Designing a minibinder for the UPF0735 ACT domain-containing protein PPSC2_19335

The binder covers an exposed β-strand of the target and the helix beside it, using one strand and one helix of its own.

Target sequence: MKERYYLVREDILPEAIVKTIQVKLLLASGDVKTVHDAVEQVGLSRSAFYKYKDGIHLVNQLERERIVNISIDLEHQSGMLSRVLGRVADYGGNVLTIQQSIPLQGRANVVISVEMSRLSDELGVLLEGLESISGVKRVRLIGQG

Starting binder: NNEDLYLILYNKVGPFLSQLEREGIEDASFLMRFDSDGNFSITFTDGGIEFSISLTSDDEEEAIRAVDEFLRRIRRAIRRRRRQ

Here is the predicted structure of the unmutated complex.
């Protein structure tokens, strides 16, 4: 049977699988020169590393983390979405989609997909910037994808 | 990315969703995006029915009329299902 691959979030993987990726990254960076030293530093057995190393791969995070999904609860005011879109543009984000759902506790709920040119530093600043807008009641990151 | 179309649709679909909430509908949403041809698309779903249209951004008055007709179509389908 041909090998089959899946995309799986790190937080649901067994610890040994996550540690195998950590060993591979450590070796790739050049911080350690041997498998012996790398597995010892990470806290993984050498046998577990060899068992898993060829079957698990880190997906290119830069491409996967360029699009984020943000859930925003807004007061019902005509200017609120315009303020949100303007703030996203100010932080260098590009809005790809907007999903609007049944109101939550009397507030409009939107989920926006935003393409970011730079990853983690800009995301944190963007989320804080959105939370600071008067009439924005809640901002949640749903996922990166 | 035409911000005017997003804002027009937000202001149209918001009251529509609020009315659905008042009628006891719990899961409904609109997804708004540009499609692969550069047209602006709107998809409605409540988990049981799905409707989509594509709009151009070059005539706001025509876009408004298309959205109004789209919403009427959705409401008719919802009322038909609730009578079954």
């Amino acid at each position: 049977m041909k090998e089959r691959y899946y995309l799986v979030r790190e937080d649901i993987l067994p610890e040994a699988i996550v540690k195998t990726i950590q060993v591979k990254l450590l070796l790739a960076s050049g911080d350690v020169k041997t498998v012996h030293d790398a597995v010892e530093q990470v806290g993984l057995s050498r046998s577990a590393f060899y068992k898993y190393k060829d079957g698990i791969h880190l997906v290119n995070q830069l491409e996967r983390e360029r699009i984020v999904n943000i859930s925003i609860d807004l007061e019902h005011q005509s200017g609120m979405l315009s303020r949100v879109l303007g703030r996203v543009a100010d932080y260098g984000g590009n809005v790809l989609t907007i999903q609007q759902s049944i109101p939550l506790q009397g507030r409009a709920n939107v989920v926006i997909s935003v393409e970011m040119s730079r990853l983690s530093d800009e995301l944190g600043v963007l989320l804080e910037g959105l939370e600071s807008i008067s009439g924005v009641k809640r901002v949640r990151l749903i996922g990166q994808g | 990315n035409n911000e005017d179309l997003y804002l027009i649709l937000y202001n149209k679909v918001g009251p529509f969703l609020s009315q659905l909430e008042r009628e006891g509908i719990e899961d409904a949403s609109f997804l708004m995006r540009f499609d692969s041809d550069g047209n602006f698309s709107i998809t409605f779903t409540d988990g049981g029915i799905e409707f989509s249209i594509s709009l151009t951004s070059d005539d706001e008055e025509e876009a408004i009329r298309a959205v109004d007709e789209f919403l009427r179509r959705i409401r008719r389908a919802i009322r038909r299902r609730r009578r079954q």

All structures and binding labels here come from computed predictions, not measurements. Each candidate is compared with the incumbent, the best design so far.

1. What does G14S/M32L/D59T do, when binder Gly14 grazes target Gln100, Met32 pairs backbones with target Ile98, and Asp59 has no steady contact? Prediction: Affinity falls sharply. The binder shifts and Leu32 pairs with target Gln100 instead, suggesting that the strands have slipped out of register.

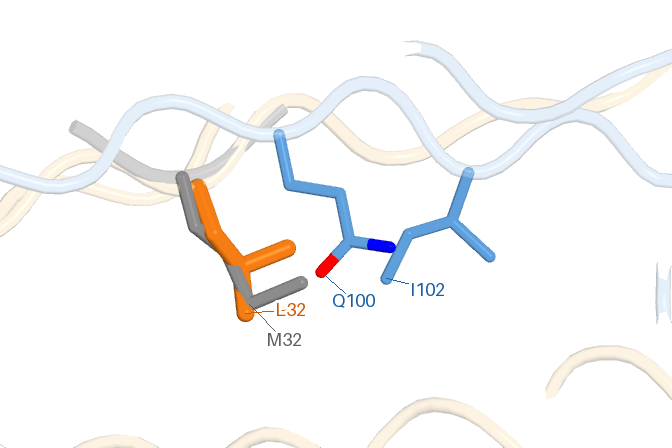
M32L near target Gln100 and Ile102, with the old side chain gray, the new one orange and target residues blue. These views use one predicted model apiece and draw its polar contacts as dashes; the discussion ignores those that don't recur across predictions.

2. Binder Val13 brushes target Gln100, Ala28 pairs with target Ile102, and Leu31 lies against target Gln99. How does V13Y/A28T/L31Q fare? Prediction: It is far less likely to bind. No reliable pose emerges, so the cause is unclear.

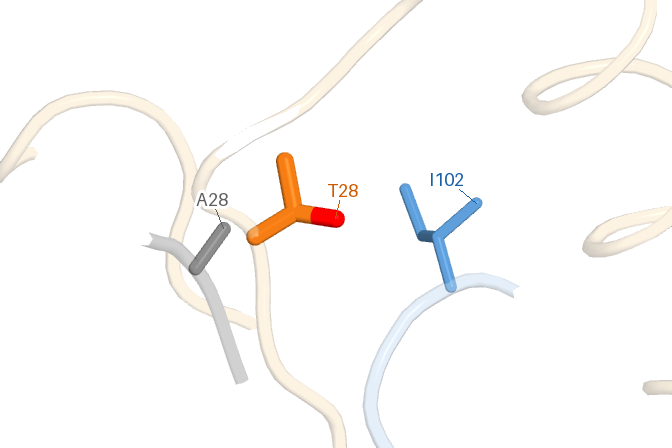
A28T beside target Ile102.

3. What about N1W/F30T, where binder Asn1 is off the interface and Phe30 pairs backbones with target Gln100? Prediction: The modelled interaction gets much weaker, with no dependable pose. Threonine can make the same backbone bonds, so the missing ring may matter.

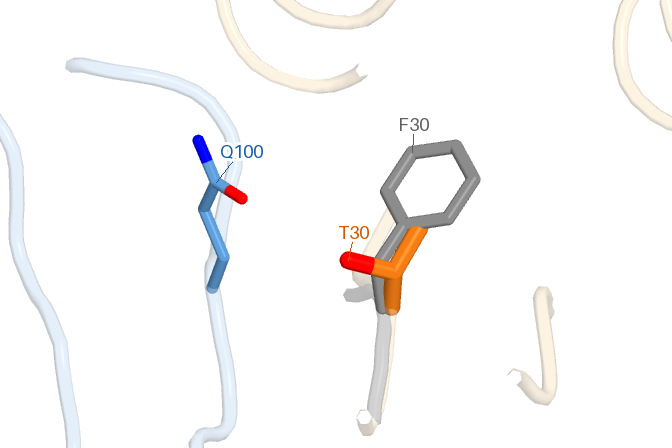
F30T beside target Gln100.

4. Binder Tyr6 hydrogen-bonds to target Leu96's backbone and, like Met32, rests on target Ile98; Asn1 is free. What follows from N1S/Y6K/M32L? Prediction: Affinity holds about level. Lys6 bonds to target Val95's backbone and Leu32 keeps the original pairing, so leucine here need not shift the strand.

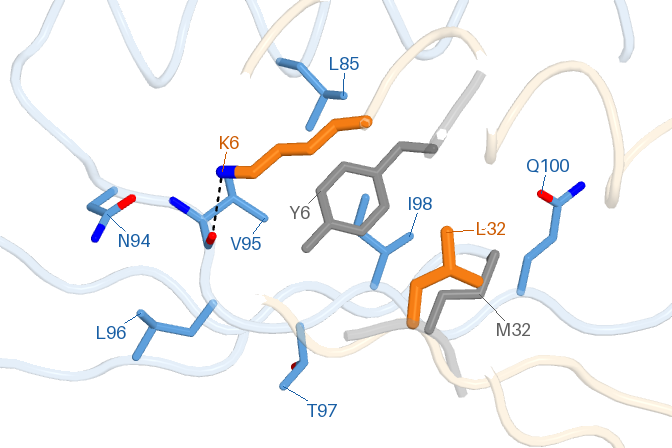
Y6K and M32L near target Val95, Leu96 and Ile98.

5. How does F30W/R33E compare, given that binder Phe30 pairs with target Gln100 and Arg33 leans on target Thr97? Prediction: It ranks far lower and cannot be placed with confidence. The larger ring may not fit, though the charge reversal could also be responsible.

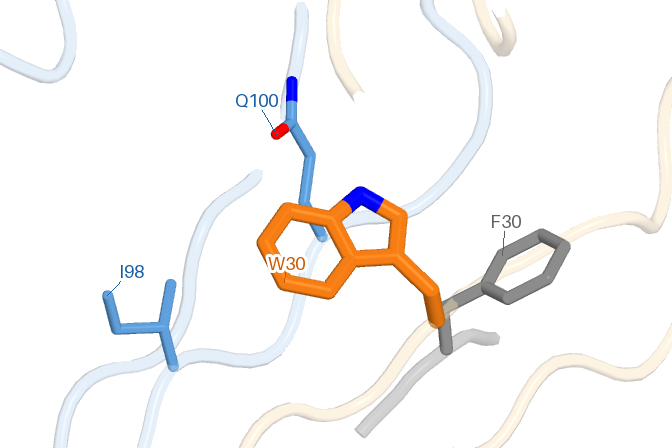
F30W near target Ile98 and Gln100.

6. Binder Leu17 covers target Gln100, Ser101 and Ile102, while Phe30 pairs with that glutamine. What comes of L17E/F30Q? Prediction: Affinity drops steeply, and the pose is uncertain. Two polar replacements probably strip away hydrophobic cover for the target strand.

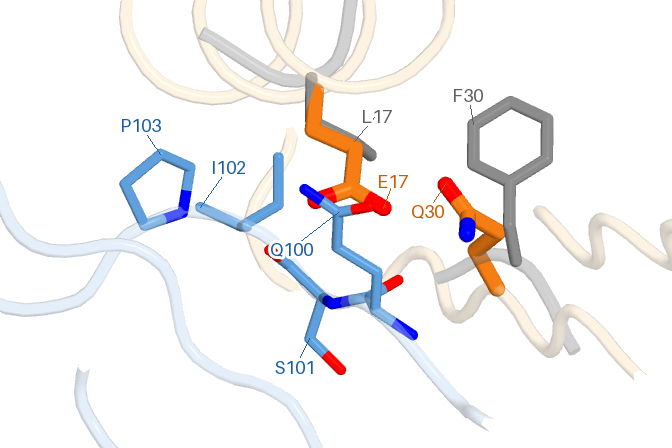
L17E and F30Q near target Gln100, Ser101 and Ile102.

7. What happens with E3Y/L7H/L20W, when binder Glu3 touches target Leu85, Leu7 meets target Leu81 and Ser82, and Leu20 skims target Ile102? Prediction: Binding becomes much less likely. Tyr3 reaches target Ile98, His7 retains target Leu81, and Trp20 finds no steady partner. The strand slips as in candidate 1, perhaps because the added rings displace the binder's helix.

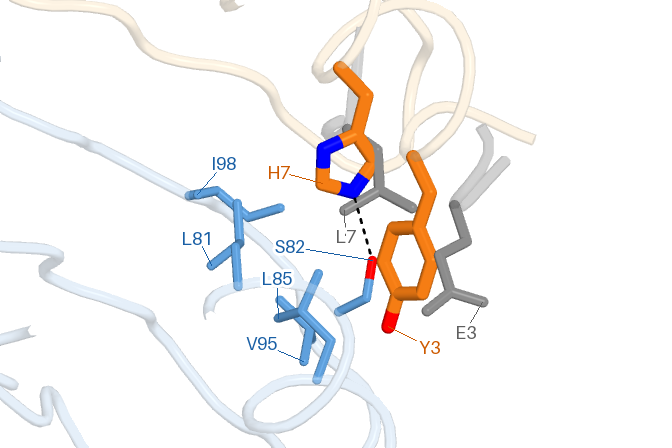
E3Y and L7H near target Leu81, Leu85 and Ile98.

8. Binder Leu7 sits on target Leu81 and Ser82, and Ala28 on target Ile102. Where does L7D/A28K rank? Prediction: Far lower, without a trustworthy pose. Both mutations bring charge next to hydrophobic side chains, a plausible cost.

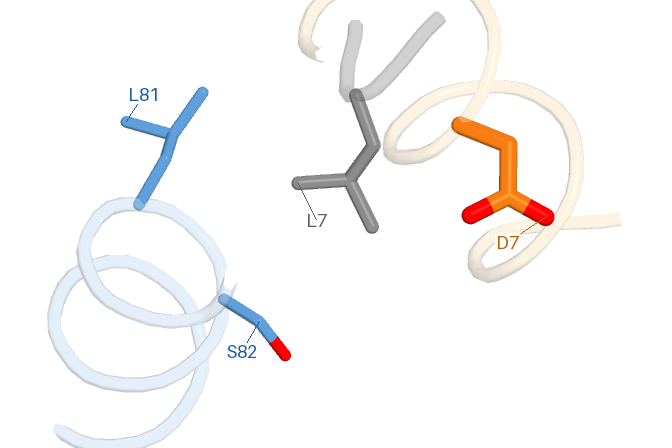
L7D beside target Leu81 and Ser82.

9. Binder Tyr6 contacts target Leu96 and Ile98; Tyr10 contacts target Leu81, Gln100 and Val110; Val13 grazes that glutamine. What does Y6K/Y10A/V13F bring? Prediction: Affinity rises, making this the incumbent. Lys6 hydrogen-bonds to target Asn94 and Val95, while Ala10's backbone bonds to target Gln100 and Phe13 rests against it. Binder Phe34 extends the strand pairing to target Leu96. Removing both tyrosines may let the helix settle better, but no single mutation can be credited.

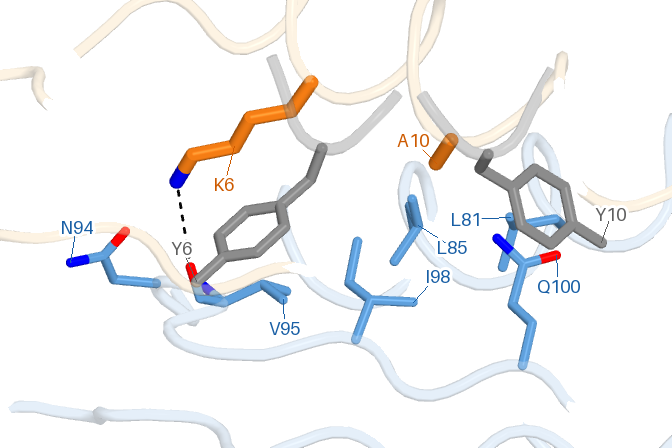
Y10A and Y6K near target Leu81, Asn94, Val95 and Gln100.

10. With binder Ile8 off the interface and Asn11 hydrogen-bonded to target Ser82, what does I8T/N11D do? Prediction: The ranking hardly moves. Asp11, similar in shape to asparagine, keeps the bond, and Thr8 stays clear of the target.

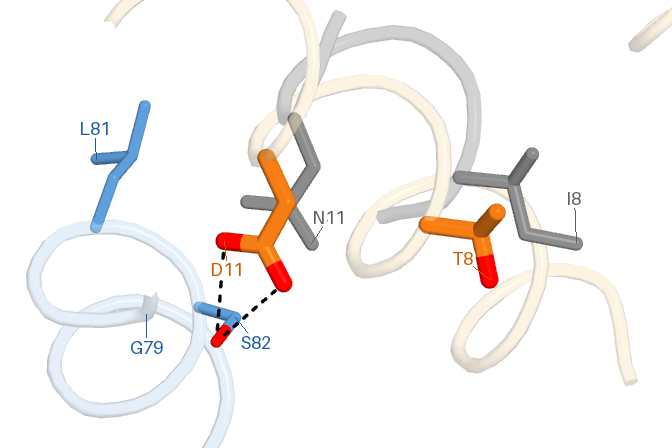
N11D and I8T near target Leu81 and Ser82.

11. Binder Glu3 now skims target Asn94, Leu7 touches target Leu85, and Ile25 touches target Ile102. How does E3R/L7I/I25V fare? Prediction: The modelled interaction stays about as strong. Arg3 meets target Ala89, and Ile7 and Val25 keep the earlier partners, apparently as adequate hydrophobic substitutes.

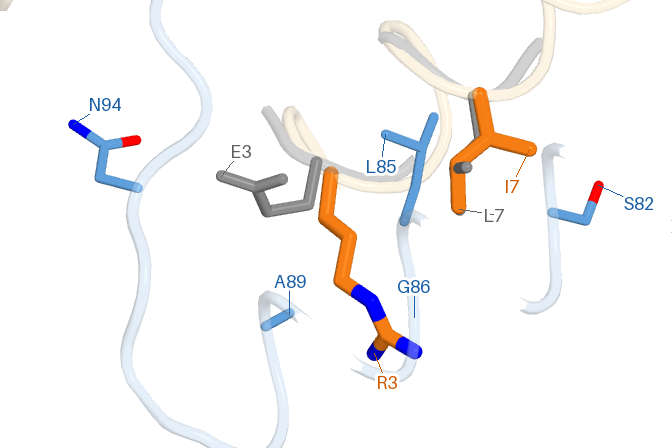
L7I and E3R near target Ser82, Leu85 and Ala89.

12. What about K6I/L17K/I25A, when binder Lys6 bonds to target Asn94 and Val95, Leu17 covers target Gln100 through Ile102, and Ile25 adjoins that isoleucine? Prediction: Affinity falls heavily, and no convincing pose remains. Charge at position 17 is again suspect, though the other mutations also remove groups that made contact.

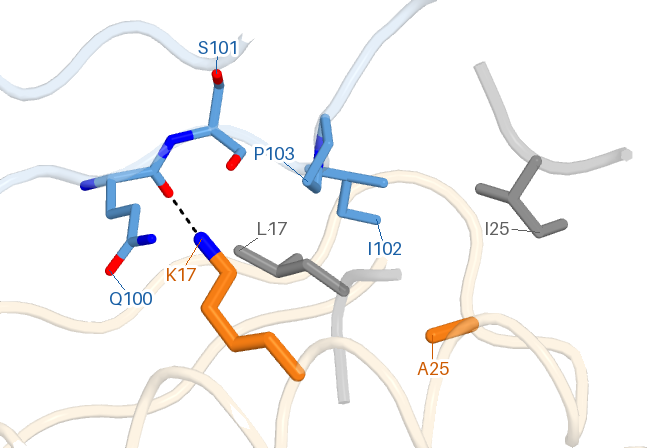
L17K and I25A near target Gln100, Ser101 and Ile102.

13. Binder Ala10 bonds to target Gln100, Asn11 bonds to target Ser82, and Ser29 touches target Ser101. What follows from A10L/N11Q/S29H? Prediction: It is about equally likely to bind. Leu10 nestles against target Leu81 and Ile98, and His29 adds target Gln99. This packing may offset the hydrogen bonds lost at binder positions 6, 10 and 11.

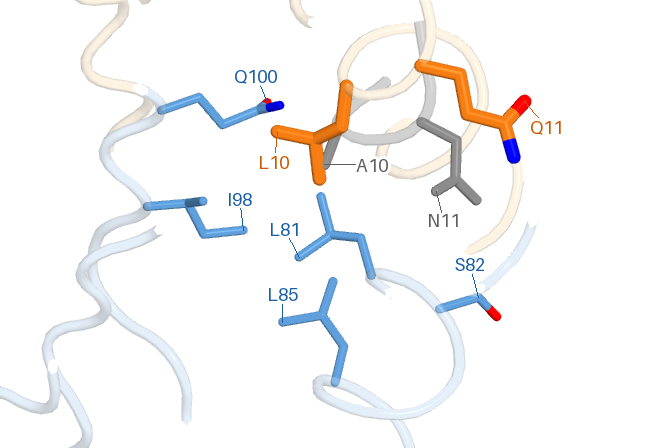
A10L and N11Q near target Leu81, Ser82 and Ile98.

14. How does N11D/G14S compare, given that binder Asn11 bonds to target Ser82 and Gly14 only brushes target His76 and Gln100? Prediction: The modelled interaction gets stronger, and this becomes the incumbent. Asp11 keeps the bond; Ser14 touches target Leu81 and hydrogen-bonds to target Gln100. Since N11D brought no gain in candidate 10, serine is the likelier contributor. Its different showing in candidate 1 could reflect the accompanying mutations or the bulky Tyr10 then one helical turn away.

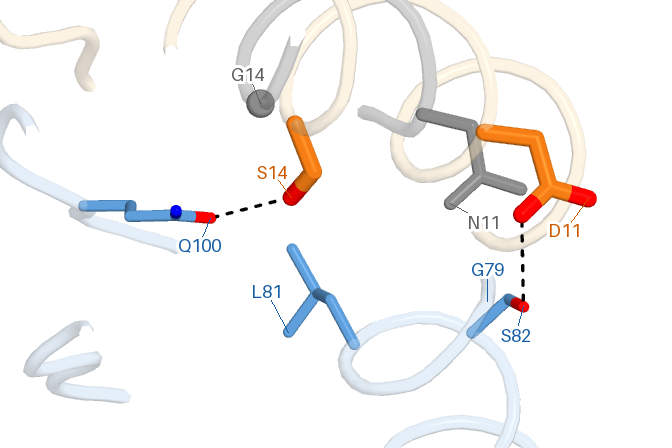
N11D and G14S near target Leu81, Ser82 and Gln100.

15. Binder Lys6 bonds to target Asn94 and Val95, Ala10 sits on target Leu81 and Ser82, and Asp27 grazes target Ile102. Where does K6V/A10Y/D27N rank? Prediction: Lower. Val6 loses the bonds, Asn27 stays peripheral, and Tyr10 regains its original partners. Binder Leu7 leaves target Leu85 and Asp11 releases target Ser82, hinting that the ring moves the helix.

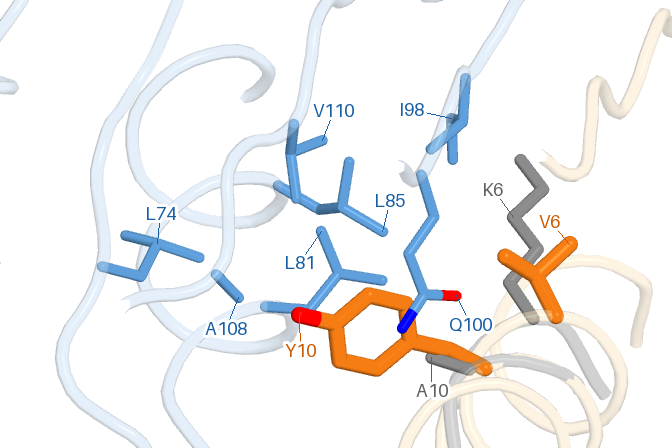
A10Y and K6V near target Leu81, Leu85, Gln100 and Val110.

16. What does N1S/I25V/V67G do, when only binder Ile25 has a steady partner, target Ile102? Prediction: Affinity is essentially unchanged. Val25 preserves that contact, and the other mutations lie off the interface, which probably explains the tolerance.

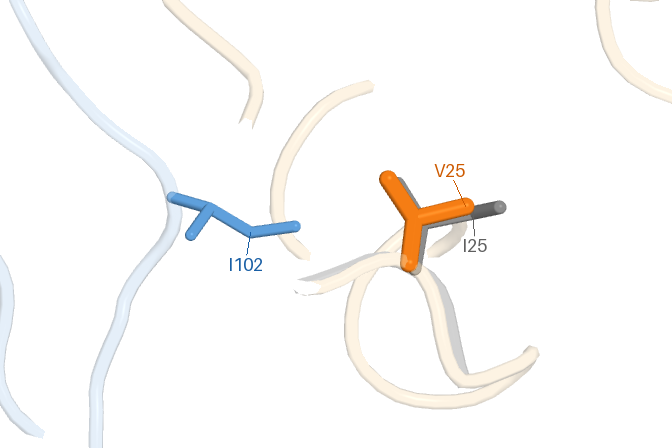
I25V beside target Ile102.

17. Binder Glu21 lies on target Ile102 and Pro103, Leu31 on target Gln99, and Met32 on target Ile98. What comes of E21K/L31N/M32T? Prediction: The modelled interaction gets weaker. Lys21 gains a bond to target Pro103's backbone, but Asn31 makes only glancing contact and Thr32 keeps just the backbone pairing. Reduced packing along the strand is a likely cause.

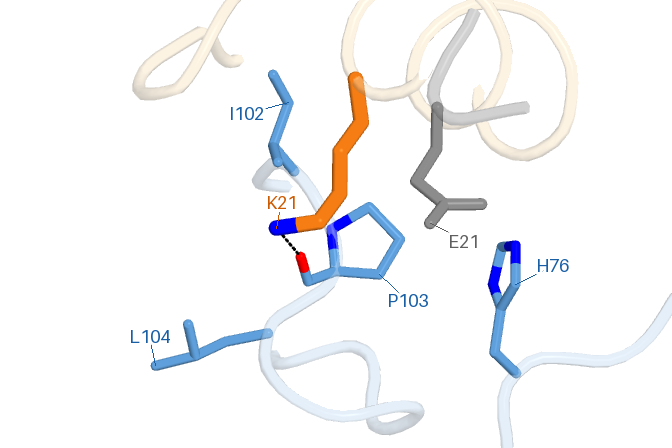
E21K near target Ile102 and Pro103.

18. With binder Lys6 bonded to target Asn94 and Val95, and Asp11 to target Ser82, how does K6L/D11W fare? Prediction: It ranks much lower. Leu6 contacts target Leu85 and Ile98, and Trp11 lies over target Ser78 and Gly79, but the hydrogen bonds vanish. Candidate 13 tolerates similar losses, so poor fit of the new side chains may contribute.

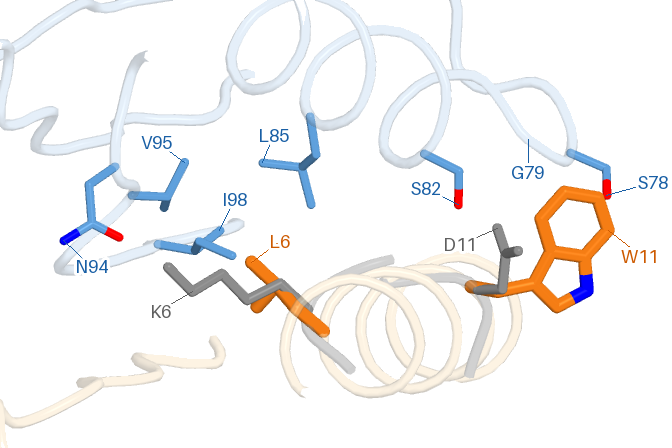
K6L and D11W near target Ser78, Gly79, Leu85 and Ile98.

The best design is candidate 14, carrying Y6K/Y10A/N11D/V13F/G14S. It ranks far above the start, with a confidently modelled interface.

Final binder: NNEDLKLILADKFSPFLSQLEREGIEDASFLMRFDSDGNFSITFTDGGIEFSISLTSDDEEEAIRAVDEFLRRIRRAIRRRRRQ

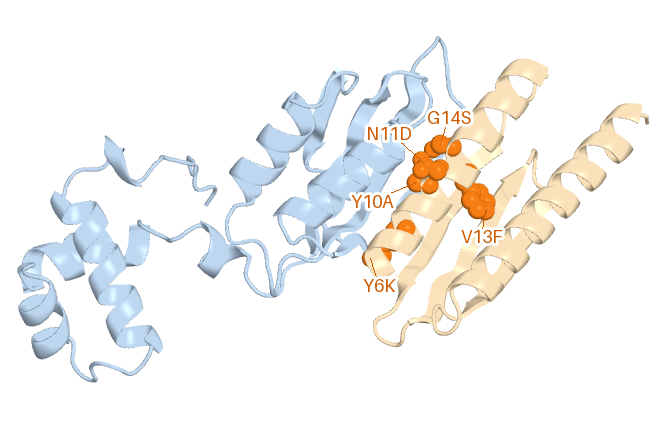
The final complex, with the target pale blue, the binder pale orange and side chains that differ from the start as orange spheres.

The predictions favor a binder strand whose residues 28, 30, 32 and 34 pair with target Ile102, Gln100, Ile98 and Leu96. They favor keeping Ala28, Phe30 and Leu31, with methionine or possibly leucine at 32. Along the binder's helix they favor Lys6 toward target Asn94 and Val95, leucine or isoleucine at 7 against target Leu85, and alanine or leucine at 10 by target Leu81. Aspartate or asparagine at 11 suits target Ser82, while Ser14 and Leu17 suit target Gln100. Isoleucine or valine at 25 covers target Ile102.

The predictions disfavor charge at 7 or 17, aliphatic replacements for Lys6, tryptophan at 11, replacing Phe30, and small polar residues at 31 and 32. These mutations all come in combination with others, so their individual effects remain inferences.